# Editing a minibinder against an eL8/eL30/eS12/Gadd45 domain protein

The target is a Mycoplasmatota protein containing a ribosomal protein eL8/eL30/eS12/Gadd45 domain, and the sequence used here may cover only one domain of it. The binding site combines a helical surface of aromatic and charged residues, the loop that follows it, and a helix near the C-terminus.

Target sequence: MKNKENILNVLGLSYRARKLVTGYDPVLRVLRANKVDLVFIASDASDRTKDTFSKKCFFYNVPVNYSFNCDELSNSLGKKLVKIVAVCDKGFYSVINKLIEVN

Starting minibinder, 92 residues: SKKKLLKKYKRLMKKLKKTARKLAKNPDNEKLQKKFIRQLEKIAKQAKKIKRKLGIDRGPQAFKYLAGLRKAKGKGRLKLLREIARDQAEGE

Backbone model:
């Protein structure tokens, strides 16, 4: 994926704008509230974690992305041990999706 | 169009959930079992089309459910189908 760095930069901006939710339980809560436009699942998350969020995103009709590992997601946000990221803004989602579509 | 592809996916998912709820109440109904599997197949096909045309990844879950059902036999297949239906009826 050619635009990995650009996508991570947009995630960082989205986080600073308070448009991201991170972490296992907080992301589940916003998924249930139908407030999520896209979920990033760390490529190196446990199989159980991936299975849980794969099933939830399927149920709530939310697209997923598996292209980034825990370190990449964590560093983009200035945090540690970030394995699940929910994008909760249609504007930021649109920007991210365009970067995914290109190339 | 973009809107039509995503709207169709939404409609298919609504239908799946409705069938899942019926199947959870009547798990031995063979007609509902077959309908549920056909709905999963349509959803998998539409998700593939959405990814190809729009780059949007709906995730692997429909394909995973179908792959599991193809491998399972007899009572094991029915048990798996019932588990999938419960998951999609409630969103656990």
């Amino acid at each position: 994926m050619k635009n990995k760095e650009n996508i991570l930069n947009v995630l960082g901006l989205s986080y600073r704008a308070r448009k991201l939710v991170t972490g296992y339980d907080p992301v589940l809560r916003v998924l249930r509230a139908n407030k999520v436009d896209l979920v990033f699942i760390a490529s190196d998350a446990s199989d159980r974690t991936k299975d849980t969020f794969s099933k939830k995103c399927f149920f709530y009709n939310v697209p997923v992305n598996y292209s980034f590992n825990c370190d990449e997601l964590s560093n983009s946000l200035g945090k540690k041990l970030v394995k699940i990221v929910a994008v909760c803004d249609k504007g930021f989602y649109s920007v991210i999706n365009k970067l995914i579509e290109v190339n | 169009s973009k809107k039509k592809l995503l709207k169709k996916y939404k409609r298919l998912m609504k239908k799946l959930k409705k069938t899942a709820r019926k199947l959870a109440k009547n798990p031995d109904n063979e007609k509902l079992q077959k309908k549920f599997i056909r709905q999963l197949e349509k959803i998998a096909k539409q998700a593939k089309k959405i990814k190809r045309k729009l780059g949007i990844d709906r995730g692997p879950q429909a394909f995973k459910y179908l792959a599991g059902l193809r491998k399972a036999k007899g009572k094991g297949r029915l048990k798996l189908l019932r588990e999938i239906a419960r998951d999609q009826a409630e969103g656990e």

All structures and outcomes below are model predictions, and none has been tested experimentally.

In the starting model, binder M13, L16, I43, Q61, A62, Y65 and Q88 gather around target F58. The loop between binder helices 2 and 3 runs along target residues N61 to V64. Each candidate is made from the best design so far, called the parent, and is compared with it.

## The binder loop and the area around target F59

The first candidate combines K17R, I56P and D87E, which are predicted to weaken binding greatly. Binder R17 still rests against target F59 but loses the hydrogen bond that lysine makes to its backbone. Binder P56 keeps target P63 and reaches N97, while binder E87 gains a salt bridge to target K55. The lost bond or a loop constrained by proline may outweigh these gains, but the edits cannot be separated. None is kept.

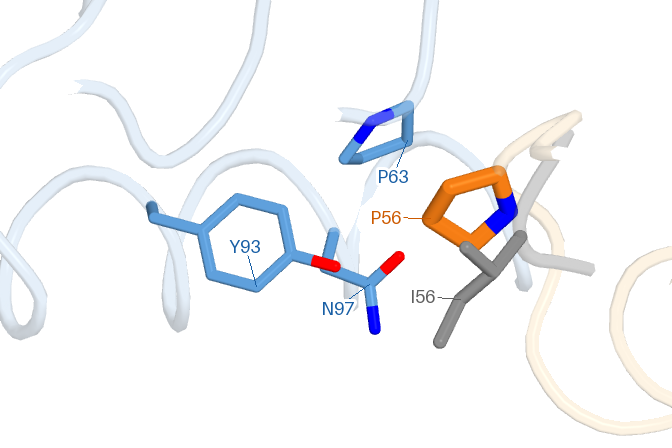
Binder edit I56P near target P63, Y93 and N97, with the old side chain in gray, the new one in orange and target residues in blue. Throughout, dashed lines are the polar contacts of just the one model drawn; the text goes by what most predictions agree on, which may be fewer bonds.

For the binder carrying R58Y, predicted association is favored over the parent. Arginine donates a hydrogen bond to the backbone of target N61, whereas tyrosine lies against target N61, V62 and P63. A broad ring covering this loop appears to be worth more than the polar contact of a flexible side chain. This candidate becomes the parent.

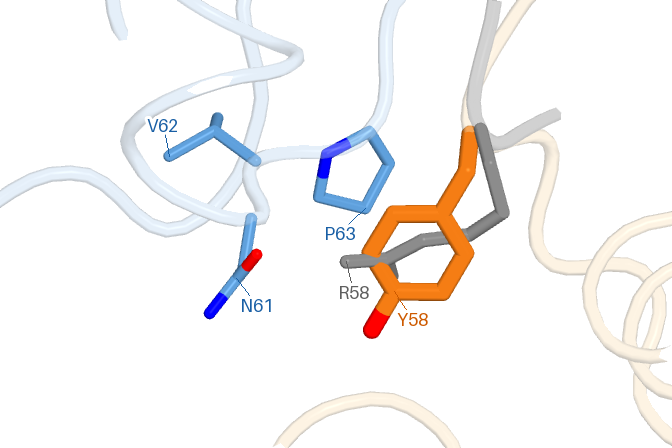
Binder edit R58Y beside target N61, V62 and P63.

With I56L, modelled binding holds about steady. Leucine keeps isoleucine's contact with target P63 and extends to Y93 and N97, perhaps because it branches farther from the backbone. A salt bridge also appears between binder K64 and target D51. The added contacts bring no clear benefit, and the parent keeps I56.

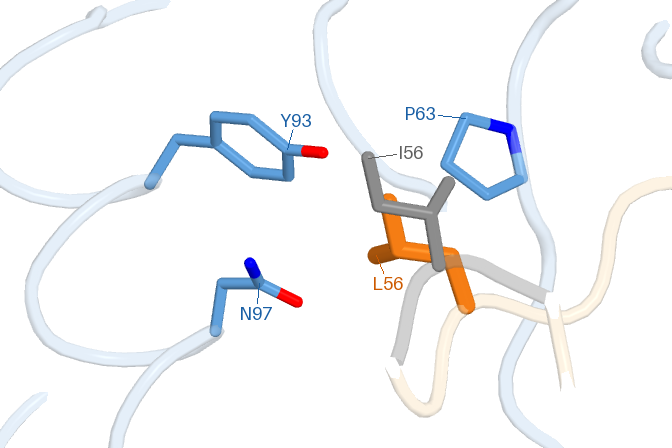
Binder edit I56L with target P63, Y93 and N97.

In the computational screen, E90M is predicted to leave binding essentially unchanged. Glutamate and methionine at this helix 4 position both only graze target F59, so a more hydrophobic side chain seems to have little to bury against. The edit is set aside.

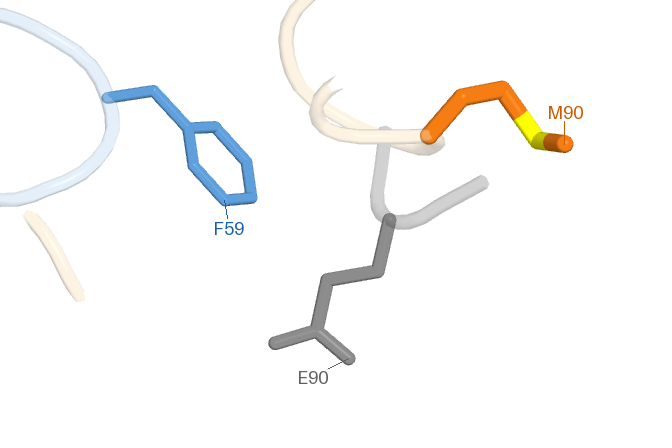
Binder edit E90M near target F59.

For the candidate carrying Y58T, computed association is disfavored relative to the parent. Threonine gives up the packing against target N61, V62 and P63 and merely brushes V64. Binder Y65 also loses contact with target K55. Threonine is probably too short to cover the target loop, and binder Y58 stays.

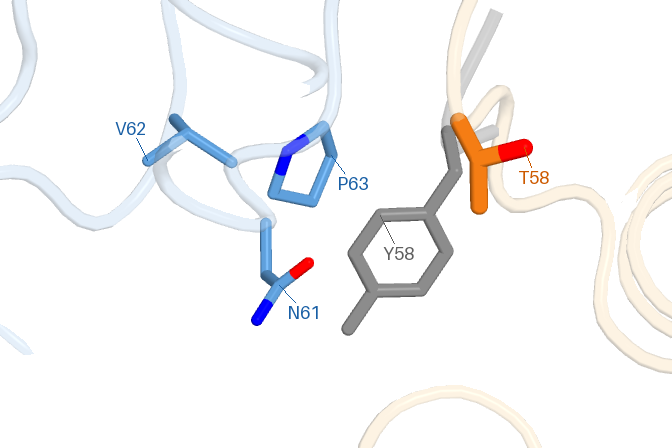
Binder edit Y58T beside target N61, V62 and P63.

## The surroundings of target F58 and the adjoining loop

With Q61L, D87F and Q88W, predicted binding weakens sharply. In helix 3, binder L61 retains target K55 and F58 but cannot make glutamine's hydrogen bond to target S54. In helix 4, binder F87 replaces a salt bridge to target K55 with packing, and binder W88 adds target F59 to its contact with F58. Binder L16 meanwhile loses target F58. Lost polar pairing and crowding by large rings are both plausible causes, and all the edits are dropped.

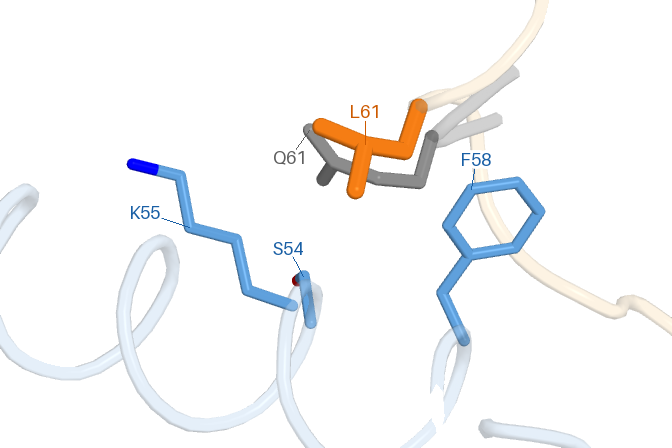
Binder edit Q61L with target S54, K55 and F58.

The loop edit D57I is predicted to leave binding about where it is. The hydrogen bond between this residue's backbone and that of target V64 persists, as it needs no particular side chain. Isoleucine adds packing against target V64 and Y66, without evident benefit. The parent retains D57.

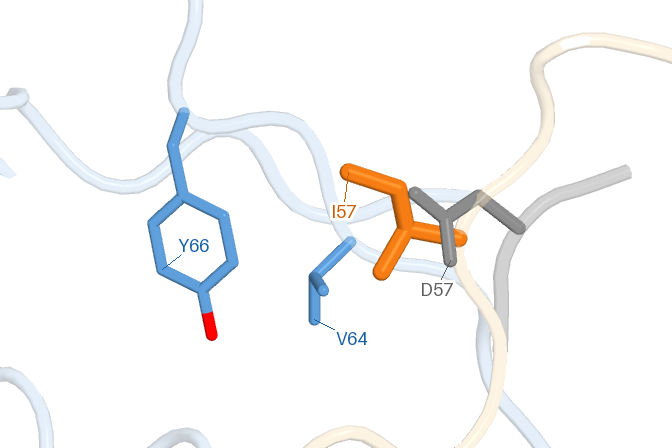
Binder edit D57I next to target V64 and Y66.

For the binder carrying M13A, Y58I and Q88F, modelled association is on par with the parent. In helix 1, alanine gives up methionine's packing against target F58 and N61. Binder I58 holds target N61 and P63 but not V62, and binder F88 reaches target F59 as well as F58. The hydrogen bond from binder Q61 to target S54 disappears. Gains and losses may cancel, so no edit is shown to be neutral alone. None carries forward.

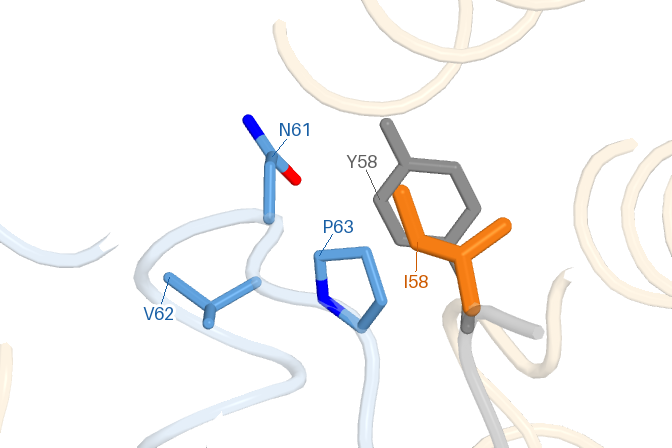
Binder edit Y58I beside target N61, V62 and P63.

## The target's C-terminal helix and K55

With L54T, I56L and Y65W, predicted binding improves. Near the end of helix 2, binder T54 lightly touches target N97, I100 and E101, where leucine only skims N97. Binder L56 again extends from target P63 to Y93 and N97. In helix 3, binder W65 meets target K55 and F58 as tyrosine does, but with a larger ring. Salt bridges appear from binder K2 to target E101 and from binder K64 to target D51.

Since I56L alone makes little difference, the gain probably involves T54, W65 or the combination. This candidate becomes the parent with all three edits.

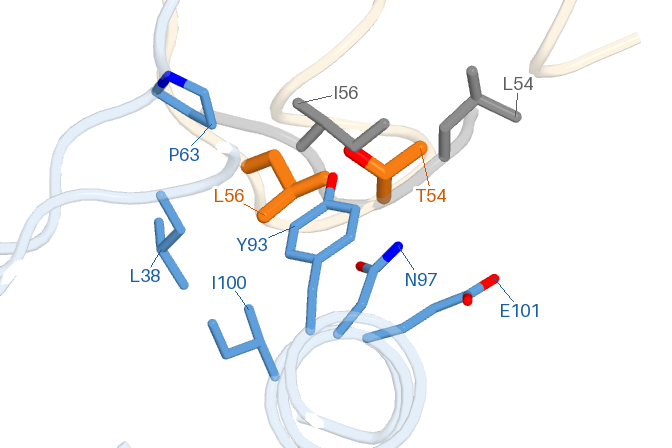
Binder edits I56L and L54T with target L38, P63, Y93, N97, I100 and E101.

In the screen, K53A is predicted to have little effect on binding. This helix 2 position is only marginally in contact with target E101 as either lysine or alanine, so removing the charge breaks no steady salt bridge to the target. The parent keeps K53.

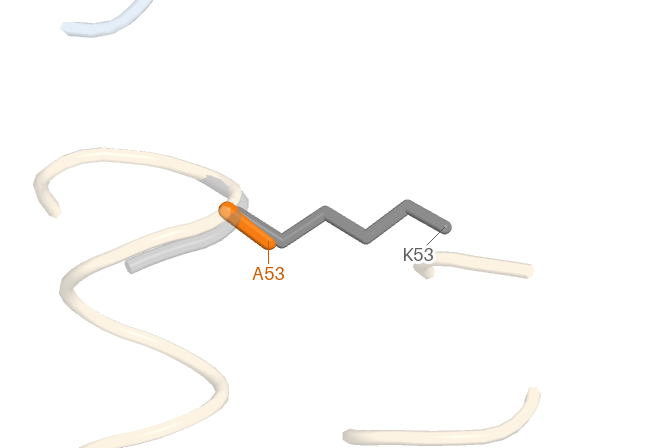
Binder edit K53A, with no target residue close enough to be drawn.

For the candidate carrying D87V, expected association is level with the parent. In this parent, aspartate only grazes target K55 and F59, and valine only grazes F59. Binder K2 loses its salt bridge to target E101, and binder K17 its hydrogen bond to target F59, which suggests that neither is decisive here. The edit is not kept.

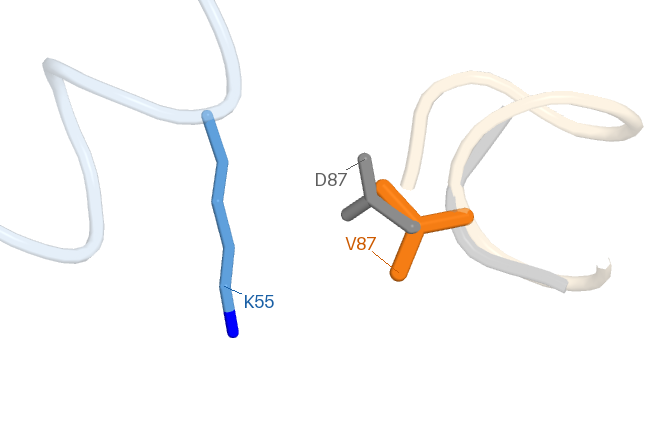
Binder edit D87V near target K55.

With T54I, L56I and E83D, computed binding weakens. Binder I54 makes no lasting target contact, and binder I56 keeps target P63 but lets go of Y93 and N97. In helix 4, the shorter D83 loses glutamate's salt bridge to target K55, and the bridge from binder K2 to target E101 also goes. Withdrawal from the target's C-terminal helix may add to the loss at K55, but no edit is isolated. The parent stands.

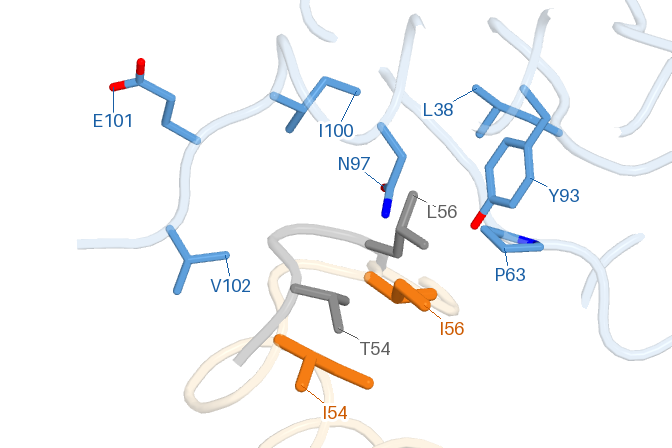
Binder edits L56I and T54I with target L38, P63, Y93, N97, I100, E101 and V102.

## Binder helices 1 and 3 and the interface rim

Together, Y9F, I37V and D57N are predicted to leave binding much the same. In helix 1, binder F9 keeps target N61 and adds F58, so the tyrosine hydroxyl seems dispensable. Binder position 37 in helix 2 has no stable target contact in either form, and binder N57 preserves the backbone hydrogen bond to target V64. These edits are set aside.

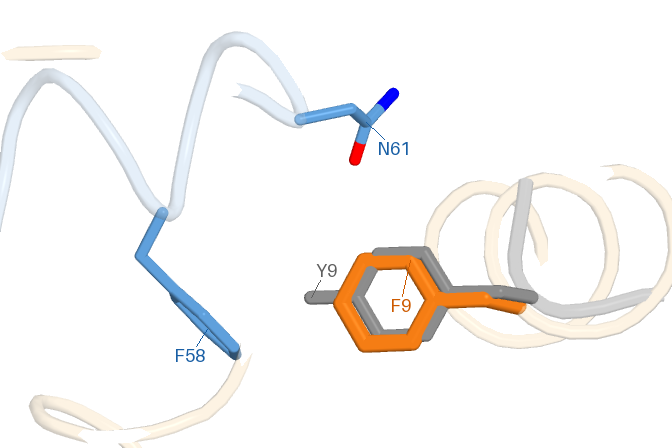
Binder edit Y9F with target F58 and N61.

For the binder carrying A62N, predicted association is strongly disfavored relative to the parent. Alanine in helix 3 sits against target F58, while asparagine finds no steady partner on the target. Other contacts suffer too: binder P60 leaves target Y66, binder Q61 loses its hydrogen bond to target S54, and binder Y9 leaves target N61. New packing elsewhere on target F58 and F59 does not compensate. The likely explanation is that a larger, polar amide cannot fit a space suited to a methyl group and shifts the interface. Binder A62 stays.

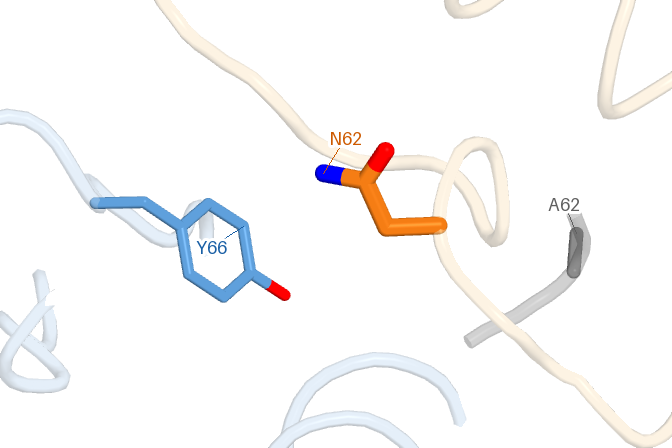
Binder edit A62N with target Y66, the old binder laid onto the new pose.

With P60A, modelled binding holds roughly steady. Proline at the start of helix 3 leans on target Y66, while alanine only brushes V64 and Y66. That packing appears to contribute little, and the parent keeps P60.

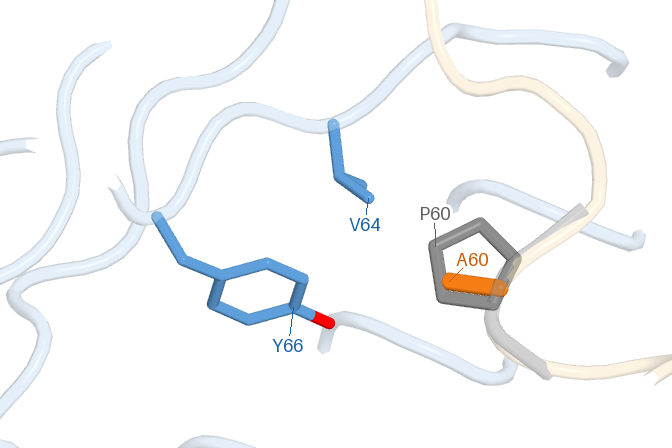
Binder edit P60A near target V64 and Y66.

In the screen, D28G, P60A and E92N are predicted to leave binding about unchanged. Binder loop position 28 has no lasting target contact before or after, and A60 again loosens the contact with target Y66. At the binder's C-terminus, N92 trades faint contacts with target R32 and K56 for faint ones with K56 and Y60. The salt bridge from binder E83 to target K55 disappears without apparent cost. The edits are not adopted.

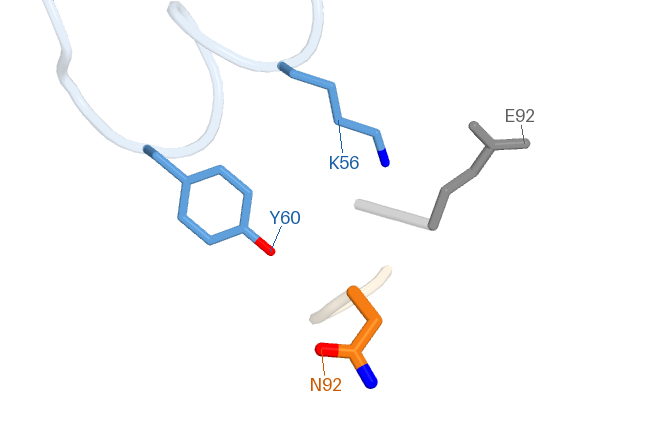
Binder edit E92N near target K56 and Y60.

## The whole interface

The best design carries L54T, I56L, R58Y and Y65W. It is predicted to bind far better than the starting design, and its interface is modelled with confidence.

Final sequence: SKKKLLKKYKRLMKKLKKTARKLAKNPDNEKLQKKFIRQLEKIAKQAKKIKRKTGLDYGPQAFKWLAGLRKAKGKGRLKLLREIARDQAEGE

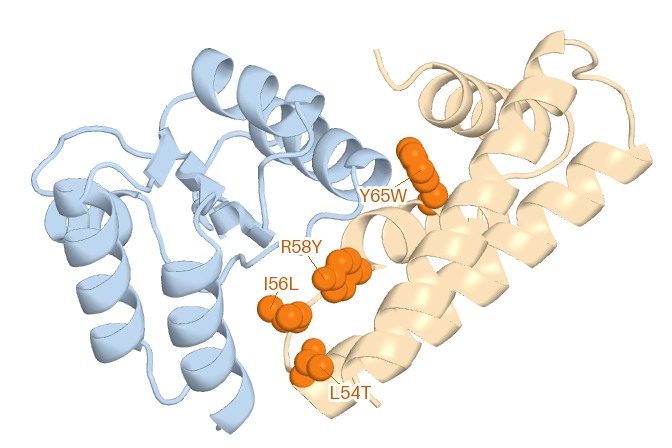
The final complex, with the target in pale blue, the binder in pale orange and side chains that differ from the start as orange spheres.

The predictions favor a close-fitting enclosure for target F58, built from binder M13, L16, I43, Q61, A62, W65 and Q88. Alanine suits position 62, and an aromatic ring at 65 covers both target K55 and F58. Along target N61 to P63, they favor a substantial packing side chain at binder position 58: tyrosine outperforms arginine and threonine, and isoleucine is tolerated alongside other edits. Binder position 57 pairs through its backbone and accepts varied side chains. Binder T54 and L56, facing the target's C-terminal helix, are favored as a set with W65.

The predictions argue most directly against asparagine at binder position 62 and threonine at 58. They also warn against the combinations that put proline at 56, pair Q61L with bulky rings at 87 and 88, or join isoleucines at 54 and 56 with E83D, although the responsible edits are unresolved. Edits at binder rim positions 53, 60, 90 and 92 change little, and individual salt bridges come and go without a clear effect. In these models, the target chiefly rewards a snug fit around its F58 and good coverage of the neighboring loop.